# A minibinder for a low molecular weight phosphotyrosine protein phosphatase

The target was a low molecular weight phosphotyrosine protein phosphatase from Hymenoptera.

Target sequence: MNNKKKVLMICLGNTCRSTIAEAIFKYFMMEMELTNNWKVDSAGLKGYHLGQTPDERAISILRRNGIINYSHHARVISPEDFLIFDWILAMDNDNITELMQIKPQIIRAQIKLLGEYDPNGKNIIRDPYCDDDCSGFVEVYEQCFRCIKNFLQIHQTNS

The binding site centered on a short helix with exposed hydrophobic side chains, flanked by loops and charged residues. The binder was a three-helix protein of 64 residues.

Starting design: GIPAHYLDWFNIEELEERVELMQEMKEEFEKTGKYANSPYWARRLIEHLPVFEAELEKRKKEAA

Computed backbone of the complex, before any changes:
């Protein structure tokens, strides 16, 4: 009876961009009372940070924007994720390239850039990991917020 | 995430579909021998599939 739409946020290491996106998605689910209609998770393409919690700069920007209850432990994408999720939303073209290389022959998920939903037309959500400061994390947060708001506006009404 | 976490995301019809697809995916891996170069690639499917199968079996009994 409960047809839940399932989204997986993907970035390289699952401690920066994908965790920010997952946290924002959960925020919208709570604010719009969609927790019975949508499910979200995140994963990485590489195990560099396997088991780690999000980057402190990601946590800091989330807290500055009122998102204080998010927790996550980094994991690597698995073959069954392509069957569990309806959307796999990646951050940049390198992510898409790797996803297309590893995807199983049997999949259910639509694989897209999250940035395709940015009303500002910025298709790529840049990796801020190597930045010296937090300004790149602010930009990622703001971009993910716009993308996810638009994603939900498009797909909540069409489903 | 852990397999038990995802089980609540599915109704019985969706769970049955996913189990069938996971079984087909497992057969394809076994037929082709393509477990990828990562020890994680096929291992997670092999570990998780029985958990999904057991939950499906449980729900079928409860619906009977």

The target's central helix ran from Pro79 to Ile84, with Lys6, Lys39 and Asp41 on one flank and the stretch from Gln101 to Arg108 on the other. All structures and outcomes described here were computed, and none was measured in an experiment. Each mutant was made from the best design so far and compared with it.

## The central helix and the Lys6 flank

The first mutant combined W9E, Y40Q and R44T. The binder's Trp9 had rested against target Lys6, Lys39 and Phe85, Arg44 had hydrogen-bonded to target Ser78 and the Val76 backbone, and Tyr40 had no steady partner. The predicted loss was large. The binder could no longer be placed reliably, perhaps because aromatic packing and hydrogen bonds were removed together.

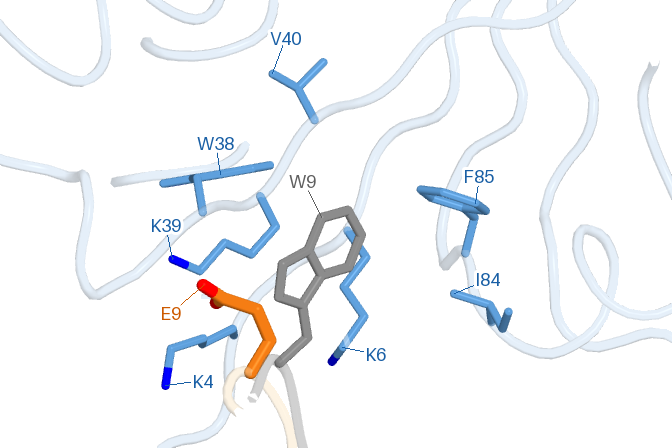
W9E laid onto the earlier pose, with the old side chain gray, the new one orange, and target residues including Lys6, Lys39 and Phe85 blue. Dashes in these pictures mark polar contacts in a single prediction; some don't hold up in repeat predictions, and the text doesn't count them.

M22I altered a methionine in binder helix 2 that lay against target Leu83 and Ile84. This mutant was predicted to bind more weakly. Isoleucine kept Leu83 but lost Ile84, suggesting that a shorter, branched side chain could not span both.

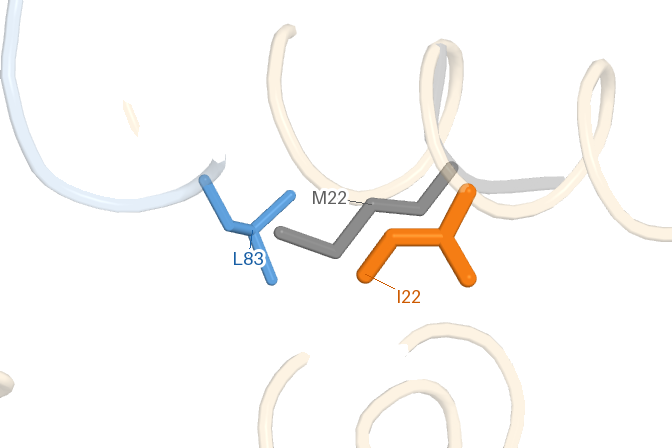
M22I beside target Leu83, with the old binder laid onto the new pose.

G1S, D8N and F10R came next. The binder's Gly1 and Asp8 had only grazed target Arg75 and Lys4, respectively, while its loop residue Phe10 packed against target Lys6 and Ile84. The combination was computed to be highly unfavorable and gave no dependable pose. Placing a positive arginine beside the target's lysine was one plausible cause.

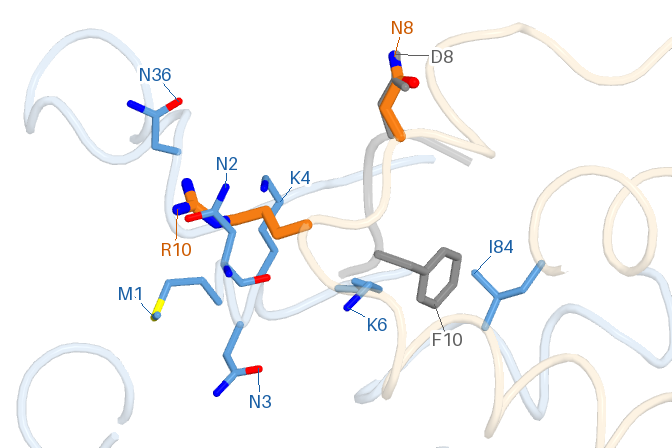
F10R and D8N laid onto the earlier pose, near target Lys4, Lys6 and Ile84.

F10M, E24S and R44E changed the same phenylalanine, a glutamate that skimmed target Ile106, and the arginine bonded to target Val76 and Ser78. The mutant was inferior by the score. Met10 hardly reached target Lys6, Ser24 remained marginal, and Glu44 made none of the arginine's hydrogen bonds. Either the lost packing or the lost bonds could have been responsible.

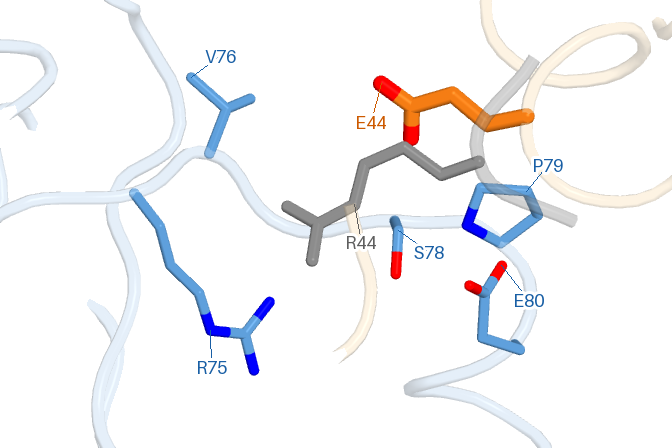
R44E near target Val76, Ser78 and Pro79.

L21V shortened a helix 2 residue that touched target Leu83 and Arg108. This small change was predicted to be strongly deleterious. No reliable complex emerged, possibly because valine reaches less far than leucine and is less suited to a helix.

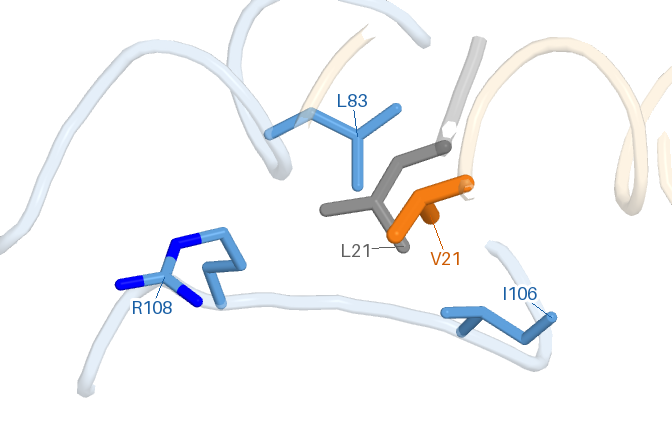
L21V with target Leu83, Ile106 and Arg108.

E14L, R18D and R44H replaced three charged binder residues. Glu14 had formed a salt bridge with target Lys6, Arg18 had bonded to the target's Leu83 backbone while lying against Arg108, and Arg44 had held target Val76 and Ser78. Binding was predicted to be much weaker, and the pose was uncertain. Although Arg18 had sat near like charges, any relief from reversing its charge apparently failed to offset the combined losses.

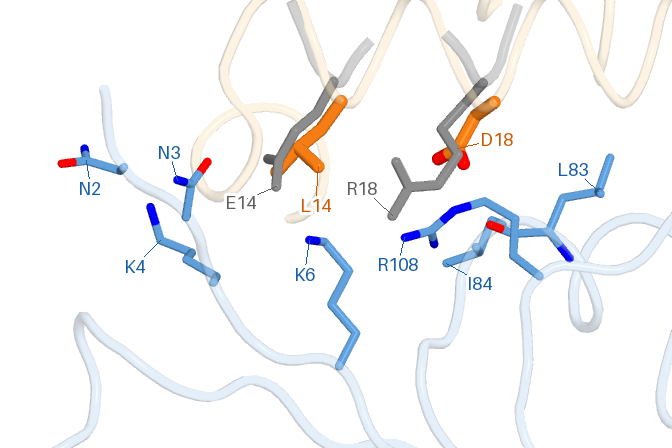
R18D and E14L laid onto the earlier pose, near target Lys6, Leu83 and Arg108.

## The surface between Pro79 and Ile102

W41I replaced a tryptophan in binder helix 3 that covered target Ser78, Pro79, Phe82, Ile102 and Pro104. The result was a large predicted loss. Isoleucine retained only Pro79 and was probably too small for this surface, even though the binder's Lys34 and Tyr35 picked up contacts nearby.

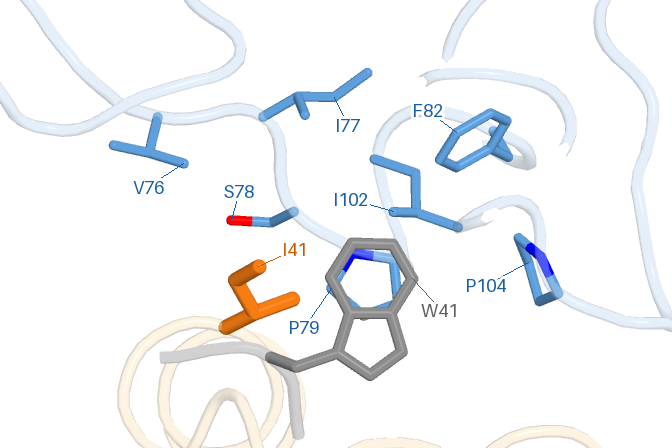
W41I among target Ser78, Pro79, Phe82, Ile102 and Pro104.

W41Y put a different aromatic ring on the surface that the tryptophan had covered. The mutant was predicted to bind more tightly and became the best design so far. Tyr41 packed against target Ser78, Pro79 and Ile102 and hydrogen-bonded to the Ile102 backbone. The binder's Lys34 and Tyr35 also bonded to the backbone of target Lys103 and Ile102, respectively. Since those loop bonds had appeared with isoleucine too, the likelier advantage was a ring that both packed and offered a hydroxyl.

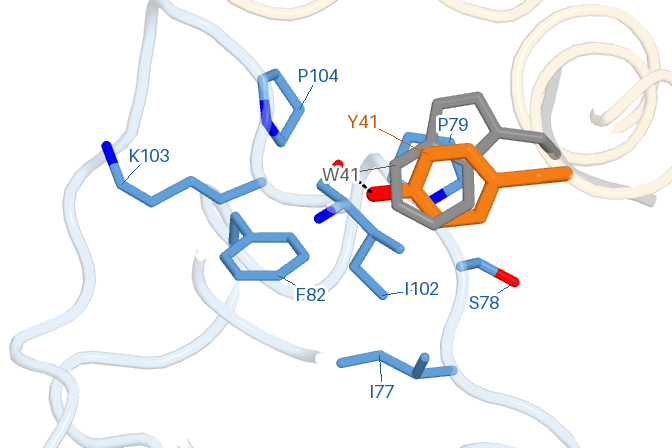
W41Y among target Ser78, Pro79, Ile102 and Lys103.

## The amino terminus and the Lys103 loop

With Tyr41 in place, H5R, D8S and N11T were tried together. The binder's His5 had no steady contact, and its Asp8 and Asn11 only brushed target Lys4 and Met1. The set was predicted to be neutral. Arg5 gained a salt bridge to target Asp41 and Thr11 packed against target Met1, so added contacts did not guarantee a gain.

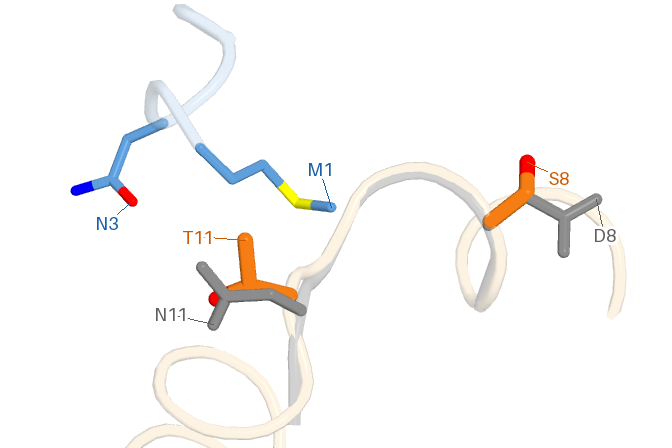
N11T and D8S near target Met1 and Asn3.

N11T was then combined with E24A and I46V. Asn11 and Glu24 had been at the fringe of target Met1 and Ile106, and Ile46 had no lasting target contact. This mutant was superior by the score, and all three mutations were carried forward. Thr11 packed against target Met1, while Ala24 and Val46 gained no contacts. Elsewhere, binder Tyr6 settled against target Asp41 and binder Glu28 bonded to the target's Ile106 backbone. The Met1 contact had also occurred in the preceding neutral mutant, and no single mutation could be credited.

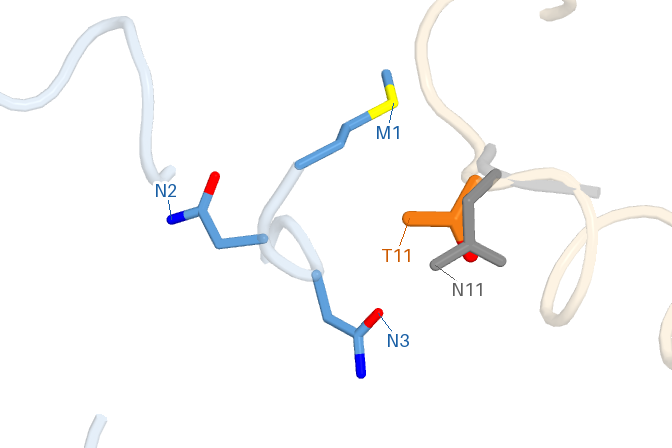
N11T beside target Met1, Asn2 and Asn3.

K34R changed a binder loop lysine that bonded to the backbone of target Lys103. Predicted binding was essentially unchanged. Arginine kept that bond and added another to the target's Gln101 backbone, but binder Glu28 lost its hold on target Pro104 and Ile106, which may have cancelled any benefit.

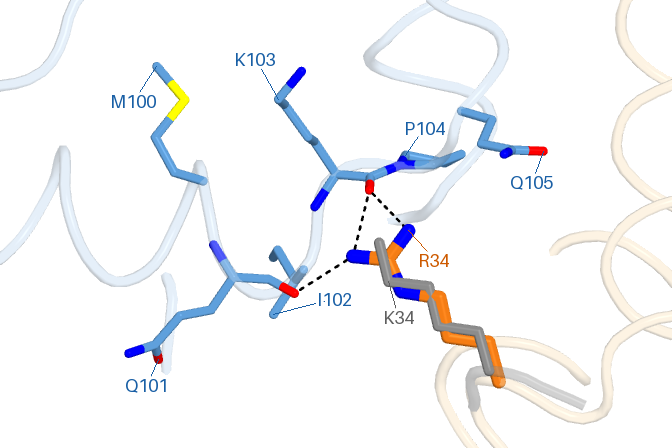
K34R beside target Gln101, Lys103 and Pro104.

F10L, E28N and K34R altered both flanks. Phe10 had touched target Lys6 and Ile84, and Lys34 had bonded to target Lys103. Glu28 had lain along target Pro104 and Gln105, bonding to the backbone of Gln105 and Ile106. The combination was computed to be very unfavorable. Leu10 kept only Lys6, Asn28 kept only a hydrogen bond to Gln105, and Arg34 scarcely met the target. A loosened grip on this target loop was a likely contributor.

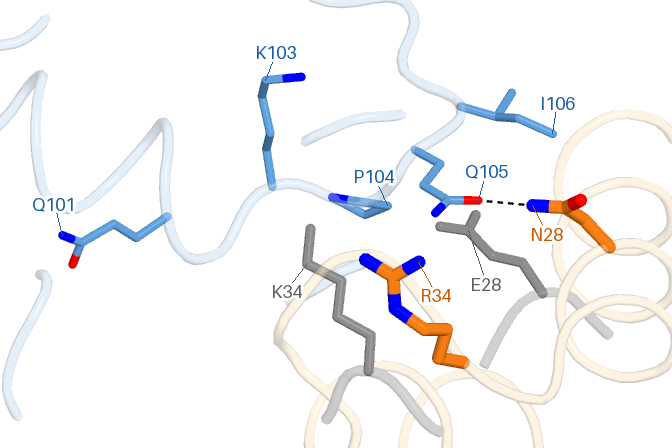
E28N and K34R near target Lys103, Pro104, Gln105 and Ile106.

## The Asp41 and Arg75 edge

H5R was next tested alone, at a helix 1 position with no steady partner. It was predicted to be neutral. Arg5 again paired with target Asp41, but it also approached target Arg75, so attraction and repulsion may have balanced.

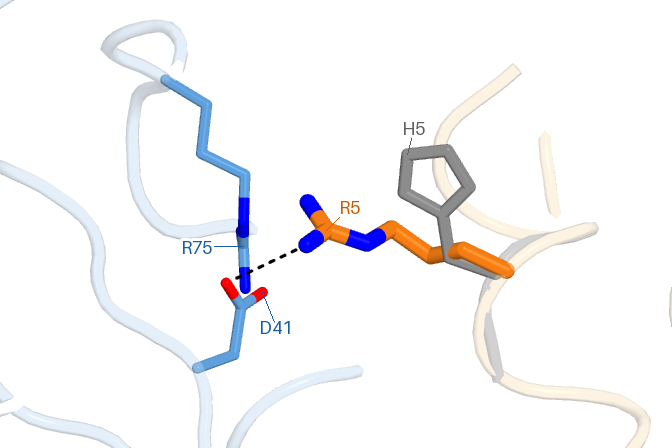
H5R with target Asp41 and Arg75.

Y6I removed a helix 1 tyrosine that hydrogen-bonded to target Asp41 and Arg75 and packed against Asp41, Ile84 and Phe85. A predicted loss followed. Ile6 made only glancing contact with Asp41 and Ile84, probably because it lacked both the ring's reach and its hydroxyl.

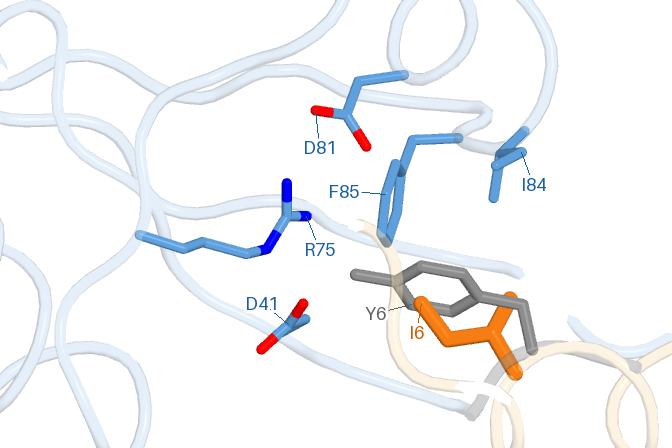
Y6I among target Asp41, Arg75, Ile84 and Phe85.

Another mutant joined Y6I to F10L and K34R, replacing that tyrosine, the phenylalanine on target Lys6 and Ile84, and the lysine on target Lys103. It was about level with the best design so far by the score and was not kept. Here Ile6 packed against target Ile84 and Phe85, Leu10 touched target Lys6, and Arg34 bonded to the target backbone at Gln101 and Lys103. Binder Pro3 also met target Arg75. A small shift in pose may have compensated for the tyrosine, making its value dependent on context.

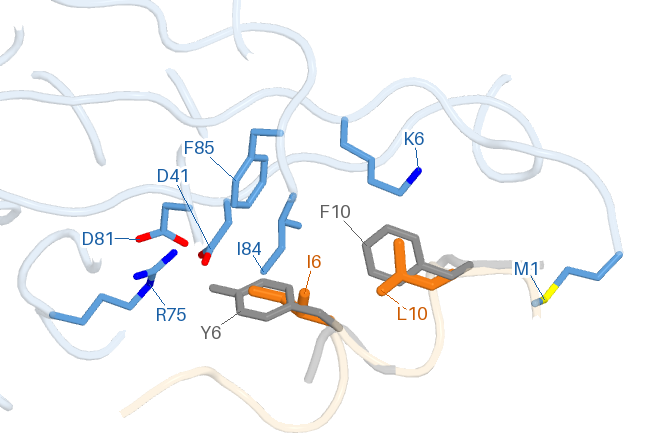
Y6I and F10L near target Lys6, Asp41, Ile84 and Phe85.

Y6I was also combined with A42Y and K61A. Unlike the well-connected Tyr6, Ala42 had merely brushed target Pro79, and Lys61 had no steady contact. This mutant was predicted to bind more weakly. Neither new helix 3 residue engaged the target, and Ile6 again sat loosely, consistent with an uncompensated loss of the tyrosine.

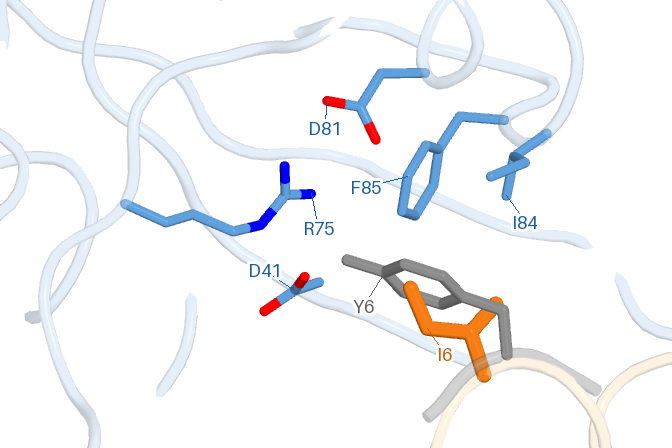
Y6I near target Asp41, Arg75 and Ile84.

## The polar contacts of binder helices 2 and 3

E14D, E17Y and E28D changed three helix 2 glutamates. Glu14 had touched target Asn3 and paired with Lys6, Glu17 had no steady partner in this design, and Glu28 had held the target loop from Pro104 to Ile106. The mutant was far inferior by the score. Asp14 bonded to Asn3 but lost the salt bridge, while Tyr17 and Asp28 only skimmed target Arg108 and Gln105. Aspartate preserves charge but is one carbon shorter, so reach may have mattered at either site.

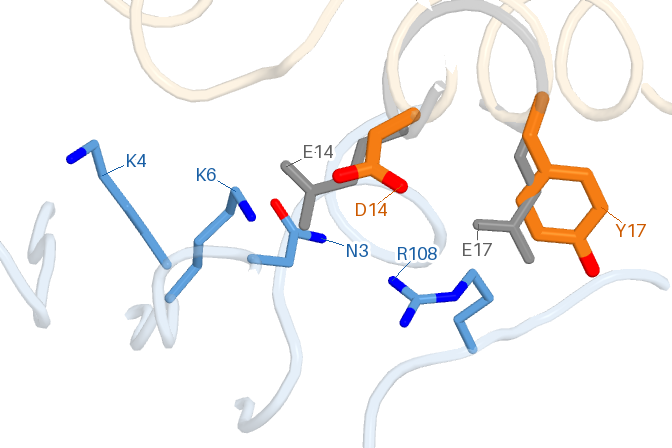
E14D and E17Y near target Asn3, Lys6 and Arg108.

E17N, Y35F and H48M were made together. Glu17 had no steady contact, Tyr35 had packed against target Ile102 and bonded to the backbone of Ile102 and Lys103, and His48 had hydrogen-bonded to target Glu80. The set was predicted to be strongly deleterious. Phe35 lost steady contact, Met48 packed against target Glu80 and Ile84 without a hydrogen bond, and Asn17 grazed target Arg108. Nonpolar replacements apparently could not stand in for the polar groups, although their effects were not separated.

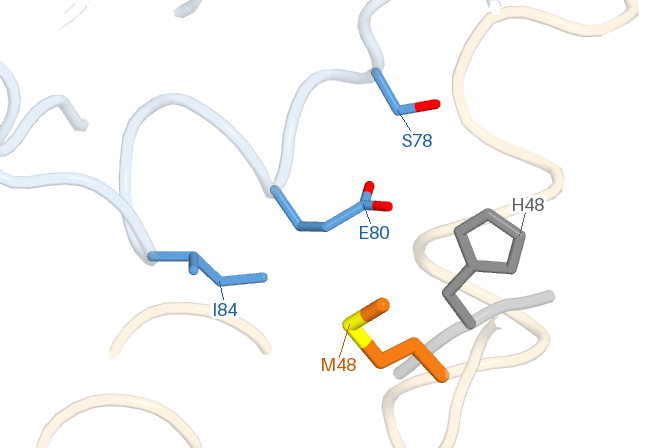
H48M beside target Ser78, Glu80 and Ile84.

## The whole interface

The best design overall carried W41Y, N11T, E24A and I46V. It was far superior to the starting design by the score, and its interface was predicted with confidence.

Final design: GIPAHYLDWFTIEELEERVELMQAMKEEFEKTGKYANSPYYARRLVEHLPVFEAELEKRKKEAA

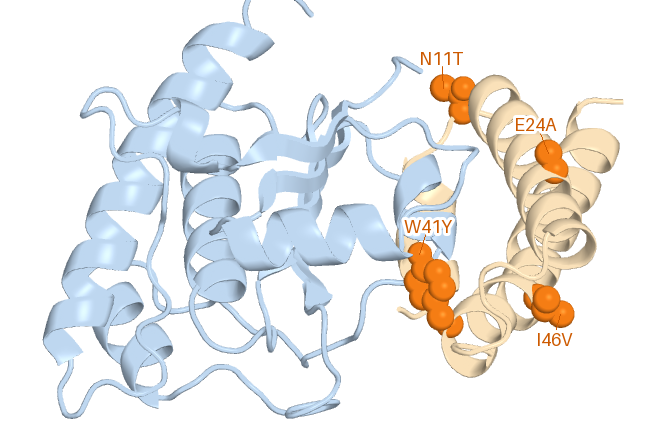
The final complex, with the target pale blue, the binder pale orange, and side chains that differ from the start as orange spheres.

The predictions favored a hydrophobic center in which binder Leu21, Met22, Met25 and Phe29 covered target Pro79, Leu83 and Ile84. Shorter, beta-branched replacements at positions 21 and 22 were disfavored. Position 41 did best with tyrosine, which combined aromatic packing with a bond to the target's Ile102 backbone.

On the Lys6 flank, the favored binder kept aromatic Tyr6, Trp9 and Phe10 over target Ile84, Phe85 and Lys6, although one combination tolerated isoleucine at 6 and leucine at 10. Around the rim it used polar side chains with enough reach: Glu14 for target Lys6, Arg18 for the Leu83 backbone, Arg44 for Ser78 and His48 for Glu80. Binder Glu28, Tyr35 and either lysine or arginine at 34 engaged the target backbone from Gln101 to Ile106. Most evidence for this rim came from combined mutations, as did that for Thr11, Ala24 and Val46.

Overall, the predictions argued against shortening well-packed side chains or stripping away hydrogen-bonding groups, and they gave no reward for an extra salt bridge to target Asp41.